# Side-chain changes in a nanobody designed against a Bradyrhizobium cupin

A lone arginine stands out on an otherwise largely uncharged site of the target, a cupin type-2 domain-containing protein from Bradyrhizobium. Around it lie proline-rich loops and strands bearing hydrophobic side chains. The binder was a nanobody (VHH), and each variant was compared with its parent, the best design up to that point. All structures and binding outcomes were computed, and none was measured.

Target sequence: MKWCLGVLIAGVLISAASAQDSPFRKELKRADLSGTNMEVITSINEIKPGDSSALHVHHGEESFYVVSGGTIELPDGKQVPFPTGTTGINRRDVPHGAFKVVGDKPIVYLSTHIVDKGVPLYDTPK

Starting nanobody sequence: QVQLVESGGGLVQVGGSLRLSCVVSGSSFGISEIGWYRQAPGKRREMVADINFLGYAAYAGSVKGRFTISRDNAKKTSYLQMNNVKPEDTGVYYCRLSDFGDYWGQGTQVTVSS

Predicted starting complex, target first:
Amino acid sequence: MKWCLGVLIAGVLISAASAQDSPFRKELKRADLSGTNMEVITSINEIKPGDSSALHVHHGEESFYVVSGGTIELPDGKQVPFPTGTTGINRRDVPHGAFKVVGDKPIVYLSTHIVDKGVPLYDTPK
Amino acid sequence: QVQLVESGGGLVQVGGSLRLSCVVSGSSFGISEIGWYRQAPGKRREMVADINFLGYAAYAGSVKGRFTISRDNAKKTSYLQMNNVKPEDTGVYYCRLSDFGDYWGQGTQVTVSS
């Protein structure tokens, strides 16, 4: 009995899907950034245990504040705390995300994006 | 207690190279962002480079292509490799760690001589 498994093409499915938005993000406010071609978007994000943030970029800066922390698993399998009060700035076109929420409660964070108008908020790293 | 100690500053000739190090002690690890900032005499402190916990870096336009930031998570250390330095690179270079808190080192002087 011979197995012919010559049709497996690995790794294509993720690259085919555009990272146009996050299923975990709820937009709260949006406005033009005065005097520019950019916009300001404030959102609340909720990622439940077992769900993952994909690796992505934004075409502008993202400021975030963790409203309700928890534990995340990094791509190397290491689990680390992601505490309430954690803040940061994800810079224009710098890849970020790529973590899984673990433990017993969602991670909730407030984000404000200052990004170029007319392009998708989420994009795939080059 | 989190502490940041920069080293490797000094005098360097225009076009030369210098490597700065920042050793972090204390409980910060995992999700930290590590950055390098500089302040020239009479100027505001400005971002030079930073690197996230995944190892992705960003650079100020004035240093892109000349400087390289890196991190060694096992040693809790960040490096700033400064190549092809210019007189405008003169200043005090500060290491910054951002995670739950926001922490700064004492700074290390870099002087670019012509």

Residues are numbered sequentially along each chain, not by an antibody scheme.

## 1. F53L/L54R/A58I

In the binder's CDR2, Phe53 rested on target Leu74, Leu54 on Pro75, His96 and Ala98, and Ala58 on Arg91. With these changes, the predicted hold on the target loosened sharply. Arg54 hydrogen-bonded to the target's Gly97 backbone but gave up His96 and Ala98, while binder Met47 and Asp50 stopped packing against Arg91. The long, charged side chain may have fitted poorly, although it was not tested alone.

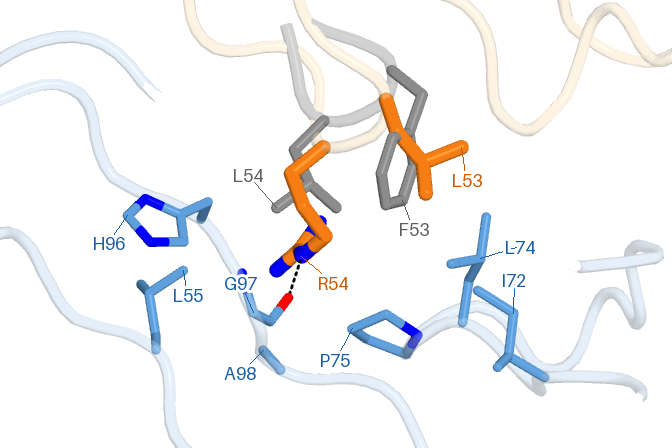
L54R and F53L near Leu74, Pro75 and Gly97, with old side chains in gray, new ones in orange and target residues in blue. Only one of the repeated predictions is pictured each time, with dashes for its possible hydrogen bonds; some don't hold up in repeat predictions, and the text doesn't count them.

## 2. N52H/L54T/D99N

Binder Asn52 hydrogen-bonded to the backbone of target Pro95, Leu54 lay against the same loop, and Asp99 in CDR3 grazed Thr86 and Thr87. Predicted recognition was far poorer than in the parent. No reliable binding geometry emerged, possibly because the bulkier histidine could not reproduce the asparagine's bond.

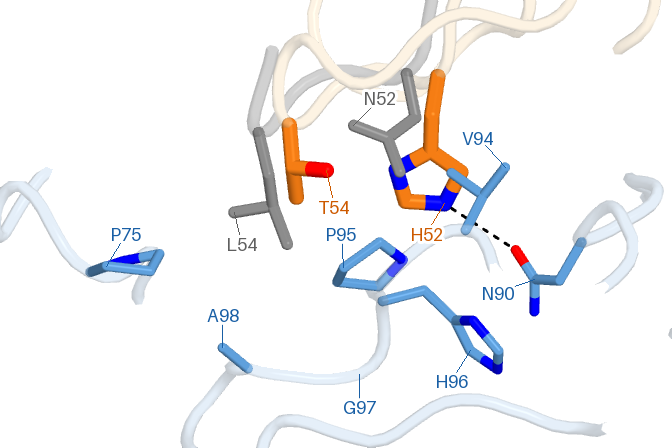
L54T and N52H near target Pro95, His96 and Ala98.

## 3. F53L/Y56N

These changes removed two CDR2 rings, Phe53 on target Leu74 and Tyr56 on Pro95. The computed consequence for complex formation was a loss. Asn56 kept contact with Pro95 and bonded to its backbone, but Leu53 only brushed Ile72 and Leu74, and binder Ile31 left Phe82. New polar contacts apparently did not repay the lost packing.

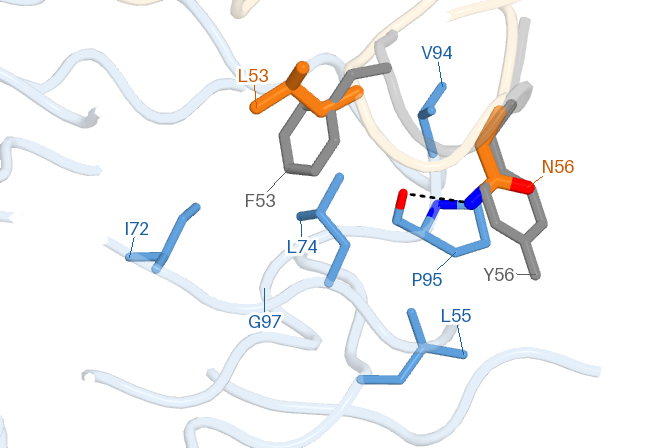
Y56N and F53L near target Pro95, Ile72 and Leu74.

## 4. D50N/Y56Q

Binder Asp50 formed a salt bridge with target Arg91, and Tyr56 covered Pro95. With amides at both positions, the modelled hold became much weaker. The binder could not be placed with confidence, and losing either the charge or the ring could have been responsible.

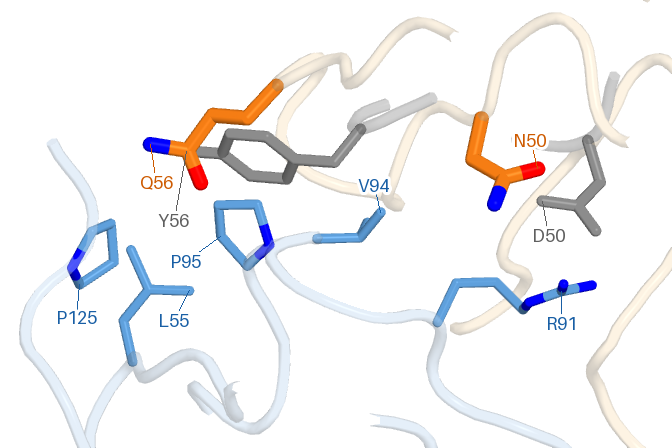
Y56Q and D50N near target Arg91 and Pro95.

## 5. Y56T

Here only Tyr56, the binder's partner for target Pro95, was replaced. Recognition was predicted to fall far below that of the parent, and no dependable pose was found. Aromatic faces pack well against proline rings, and the short, branched threonine probably offered no equivalent surface.

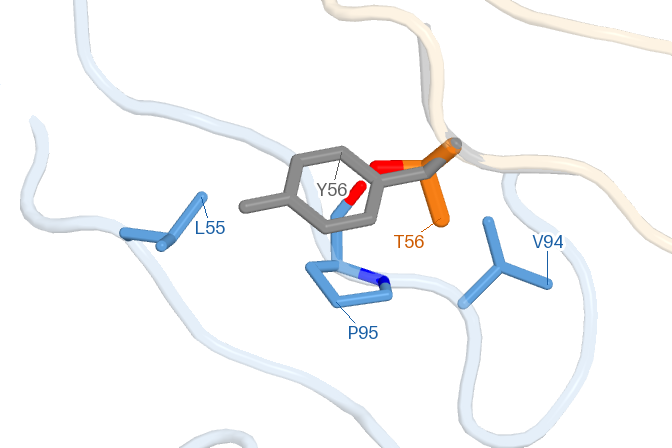
Y56T laid onto the parent's pose, near target Leu55, Val94 and Pro95.

## 6. A57W

Ala57 in CDR2 made only glancing contact with target Val94. Tryptophan was computed to impair complex formation. Its large ring added no packing, and binder Met47 and Ala58 lost contact with Arg91. The contacts did not reveal how that shift arose.

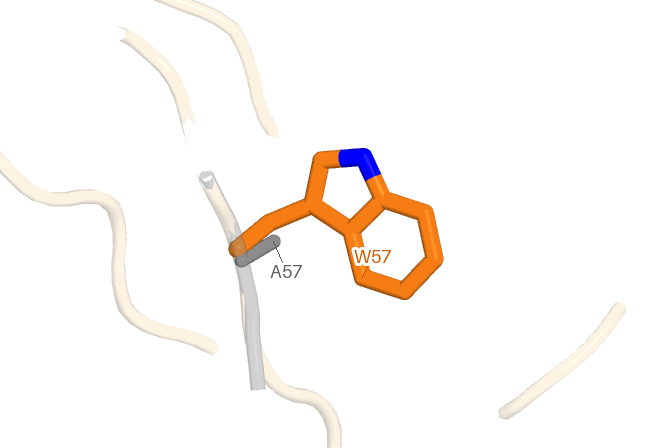
A57W, with no target residue close enough to be drawn.

## 7. I31Q

Ile31 in CDR1 packed against target Phe82. With I31Q, the predicted hold loosened. Glutamine still touched Phe82 and added both packing and a backbone hydrogen bond at Pro81. Burying a polar group beside this hydrophobic strand may have cost more than the bond returned.

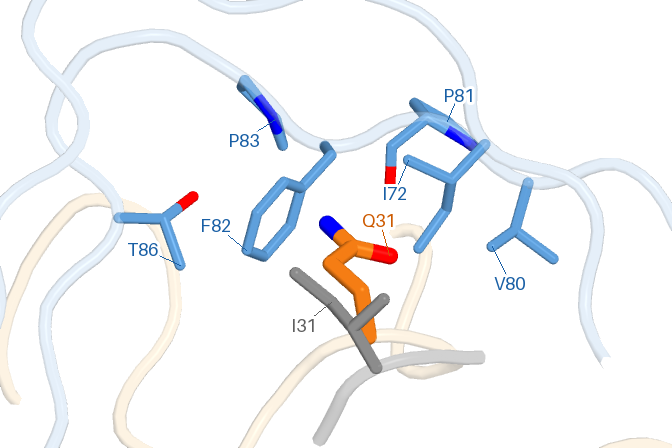
I31Q near target Val80, Pro81 and Phe82.

## 8. F100L

Phe100 in CDR3 lay on target Thr84 and Gly85. In the F100L variant, predicted recognition improved over the parent. Leucine kept Gly85 and exchanged Thr84 for Pro83, suggesting that a smaller hydrophobic side chain nestled better against this turn. F100L was carried forward.

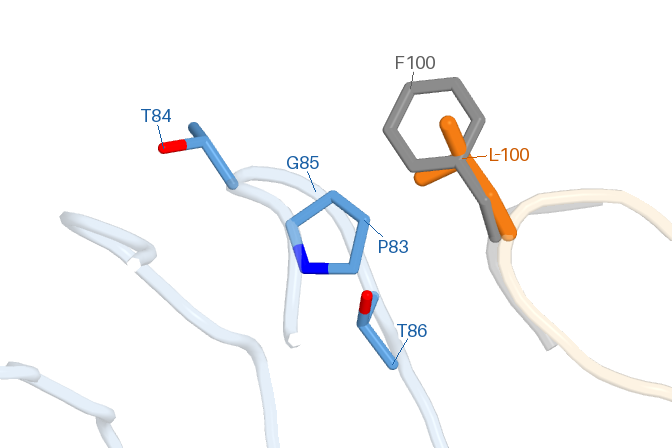
F100L near target Pro83, Thr84 and Gly85.

## 9. F53M/D99S

Binder Phe53 rested on target Leu74, while Asp99 scarcely reached Thr86 and Thr87. The computed result was a gain in complex formation. Met53 packed on Ile72, and Ser99 hydrogen-bonded to the Thr87 backbone, including through its own main chain. Binder Glu33 engaged Gly88 and the Ile89 backbone, and Ile31 moved from Phe82 to Val80. A flexible methionine and a small, neutral serine may together have let the binder settle against the strand. Both were carried forward.

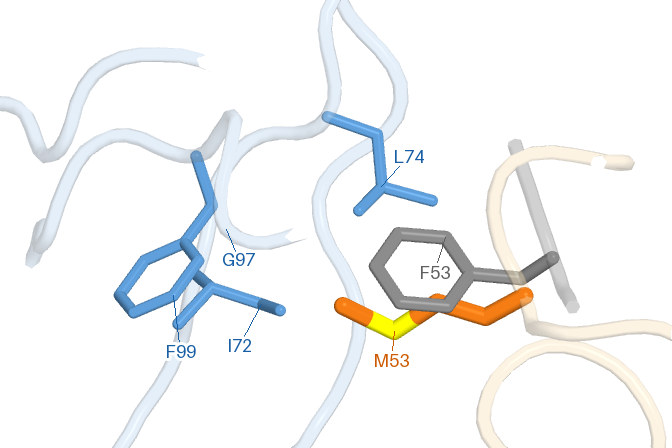
F53M near target Ile72, Leu74 and Phe99.

## 10. D50E/N52G/Y56W

In the parent's CDR2, Asp50 paired with target Arg91, Asn52 bonded to Pro95, and Tyr56 touched both Pro95 and Leu55. With all three replaced, the predicted hold slackened greatly and no credible pose remained. Charge and aromatic character were preserved, so altered side-chain size or the missing Asn52 bond may have been at fault.

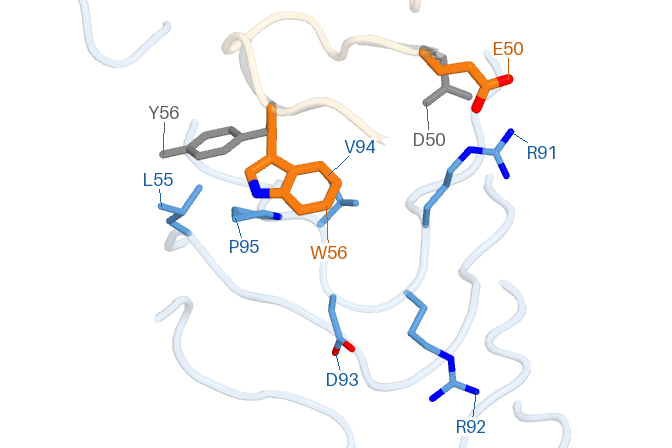
Y56W and D50E laid onto the parent's pose, near target Leu55, Arg91 and Pro95.

## 11. I31T/D50E/L100K

Binder Ile31 contacted target Val80, Asp50 contacted Arg91, and Leu100 contacted Pro83 and Gly85. Modelled recognition was poorer than in the parent. Glu50 retained the salt bridge without the packing, Lys100 kept leucine's partners, and Ser99 lost a bond to Thr87. Thr31 bonded to the Pro81 backbone, as Gln31 had, again perhaps a poor trade for hydrophobicity, though its share was unresolved.

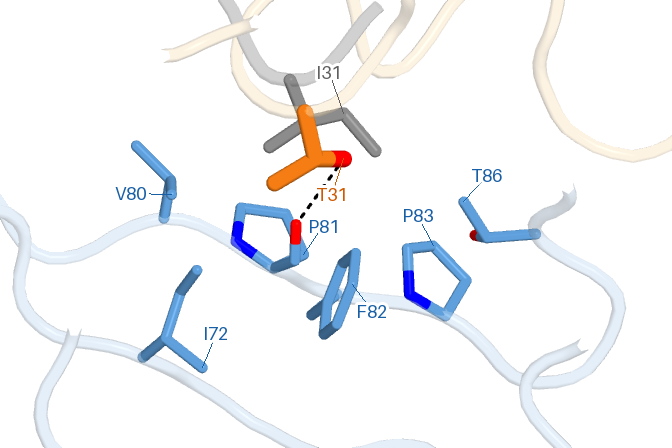
I31T near target Val80, Pro81 and Phe82.

## 12. S28N/G30A/S98E

Ser28 and Gly30 in CDR1 had no consistent target contact, and Ser98 in CDR3 skimmed target Thr87. Computed complex formation was essentially unchanged, and the parent was kept. The new side chains stayed peripheral, grazing Pro83, Val80 and Thr87, respectively. Binder Ile31 regained Phe82, perhaps offsetting contacts lost by Glu33 and Ala58.

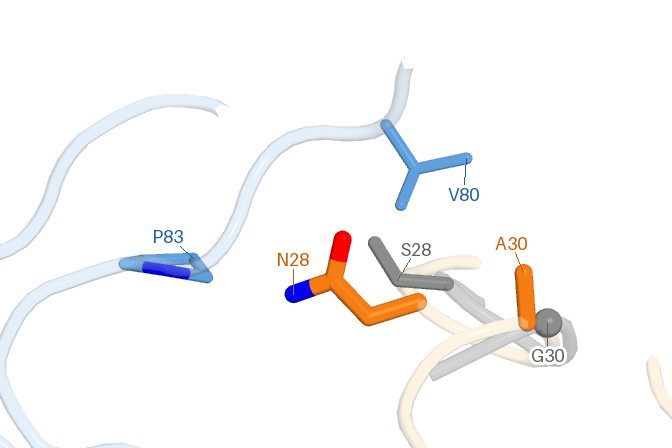
S28N and G30A near target Val80 and Pro83.

## 13. E33P/L54D

Binder Glu33 packed on target Gly88 and bonded to the Ile89 backbone, while Leu54 touched Pro75, His96 and Ala98. With E33P/L54D, the predicted hold weakened severely. Asp54 bonded to the Gly97 and Ala98 backbone, but Pro33 lost the Ile89 bond, and the main-chain link from binder Ser99 to Thr87 disappeared. Proline may have disrupted strand pairing, or the new charge may have been costly to bury.

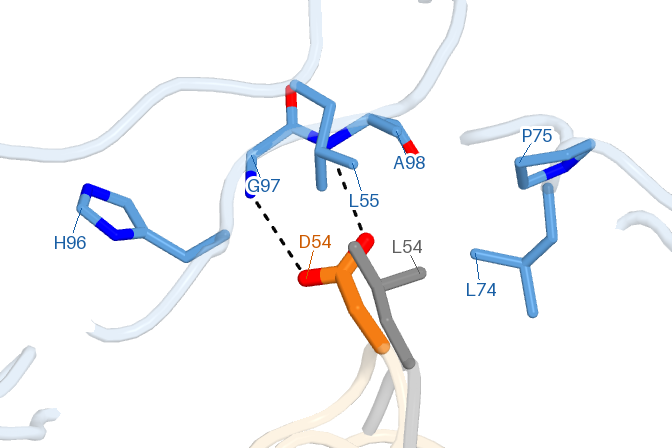
L54D near target His96, Gly97 and Ala98.

## 14. Y56G/L100I

Binder Tyr56 lay against target Leu55 and Pro95, and Leu100 against Pro83 and Gly85. Predicted recognition was much poorer than in the parent. Gly56 hardly reached the target, Ile100 traded Gly85 for Thr86, and packing around Arg91 thinned. Given the result for Y56T, the missing ring was the likelier cause.

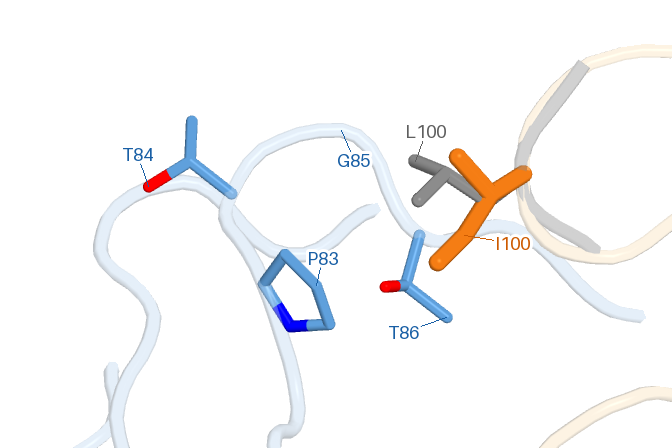
L100I near target Pro83, Gly85 and Thr86.

## 15. S28N/G30A/L54N

Binder Ser28 and Gly30 lacked stable partners, whereas Leu54 packed on target Pro75, His96 and Ala98. The computed effect on complex formation was a gain. Asn54 bonded to the Gly97 and Ala98 backbone and packed on Leu55 and Ala98. Asn28 bonded to the Pro81 backbone, Ala30 remained marginal, and Met53 reached target Phe99.

The CDR1 pair had brought no gain alongside S98E, which pointed to Asn54 without isolating it. A neutral amide could plausibly satisfy the loop's backbone without the charge of aspartate or arginine. All three changes were carried forward.

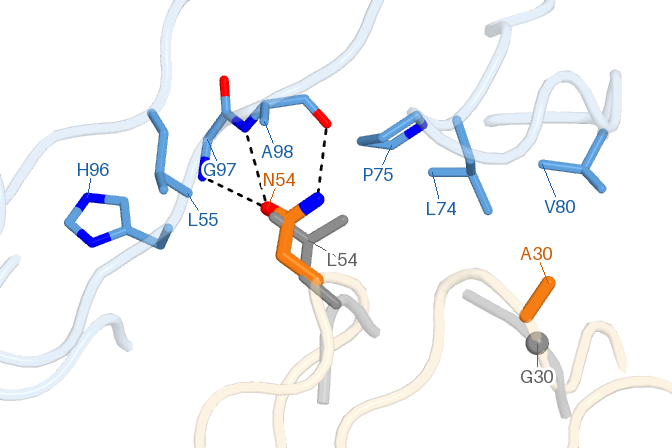
L54N and G30A near target Leu55, Val80, Gly97 and Ala98.

## 16. Y56V/S99H

Binder Tyr56 covered target Leu55 and Pro95, and Ser99 bonded to the Thr87 backbone. With Y56V/S99H, the modelled hold loosened drastically. Val56 touched Val94 and Pro95 but not Leu55. His99 packed on Thr86 and kept only the main-chain bond to Thr87, while Leu100 left Pro83. Hydrophobicity alone seemed not to replace the tyrosine, although histidine's bulk may also have contributed.

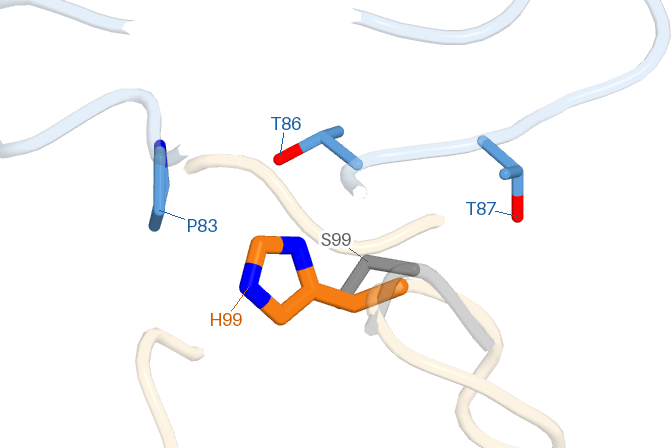
S99H near target Pro83, Thr86 and Thr87.

## 17. N52V/L100I

Binder Asn52 bonded to the backbone of target Pro95, and Leu100 packed on Pro83, Gly85 and Thr86. Predicted recognition fell well short of the parent's, by a large margin. Ile100 lost Thr86, Val52 could form no side-chain hydrogen bond, and binder Asn54 disengaged from Leu55 and Ala98. Asn52 may therefore have helped to position CDR2, though neither change was tested alone.

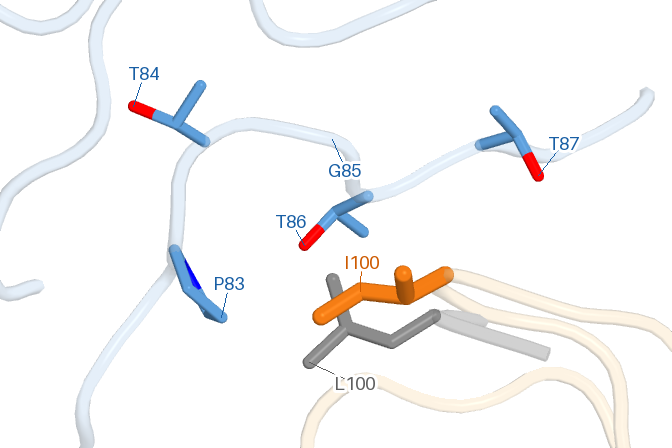
L100I near target Pro83, Gly85 and Thr86.

## The best design

Variant 15 was the best overall, carrying S28N/G30A/F53M/L54N/D99S/F100L. Its interface was modelled with confidence, and it was predicted to bind far better than the starting nanobody.

Final nanobody sequence: QVQLVESGGGLVQVGGSLRLSCVVSGSNFAISEIGWYRQAPGKRREMVADINMNGYAAYAGSVKGRFTISRDNAKKTSYLQMNNVKPEDTGVYYCRLSSLGDYWGQGTQVTVSS

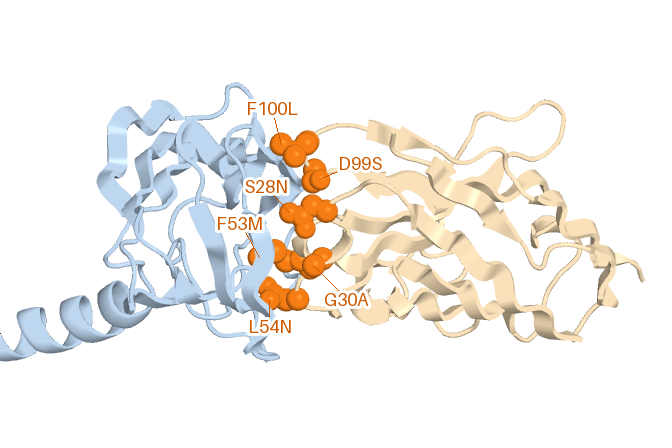
The final complex, with the target in pale blue, the binder in pale orange and side chains differing from the start as orange spheres.

## What the target asks of a binder

The predictions favored hydrophobic packing on the target's nonpolar patches. Changes made singly supported binder Tyr56 against Pro95, Ile31 against Phe82, and leucine over phenylalanine at position 100, against the Pro83 to Thr86 turn. Met53, introduced with a second change, came to lie among target Ile72, Leu74, Phe82 and Phe99.

They also favored mostly compact polar side chains facing exposed target backbone: Asn52 at Pro95, Asn54 at Gly97 and Ala98, Ser99 at Thr87, and Asn28 at Pro81. Glu33 supplied a further bond at Ile89, and Asp50 the countercharge to Arg91. These preferences were less certain because the positions were only changed in combination.

The predictions argued against replacing Tyr56, making position 31 polar or placing tryptophan at 57. More tentatively, they disfavored replacing Asp50 or Asn52, a charge at 54, and proline at 33. An added hydrogen bond did not by itself ensure stronger predicted binding, especially where it came at the expense of hydrophobic character.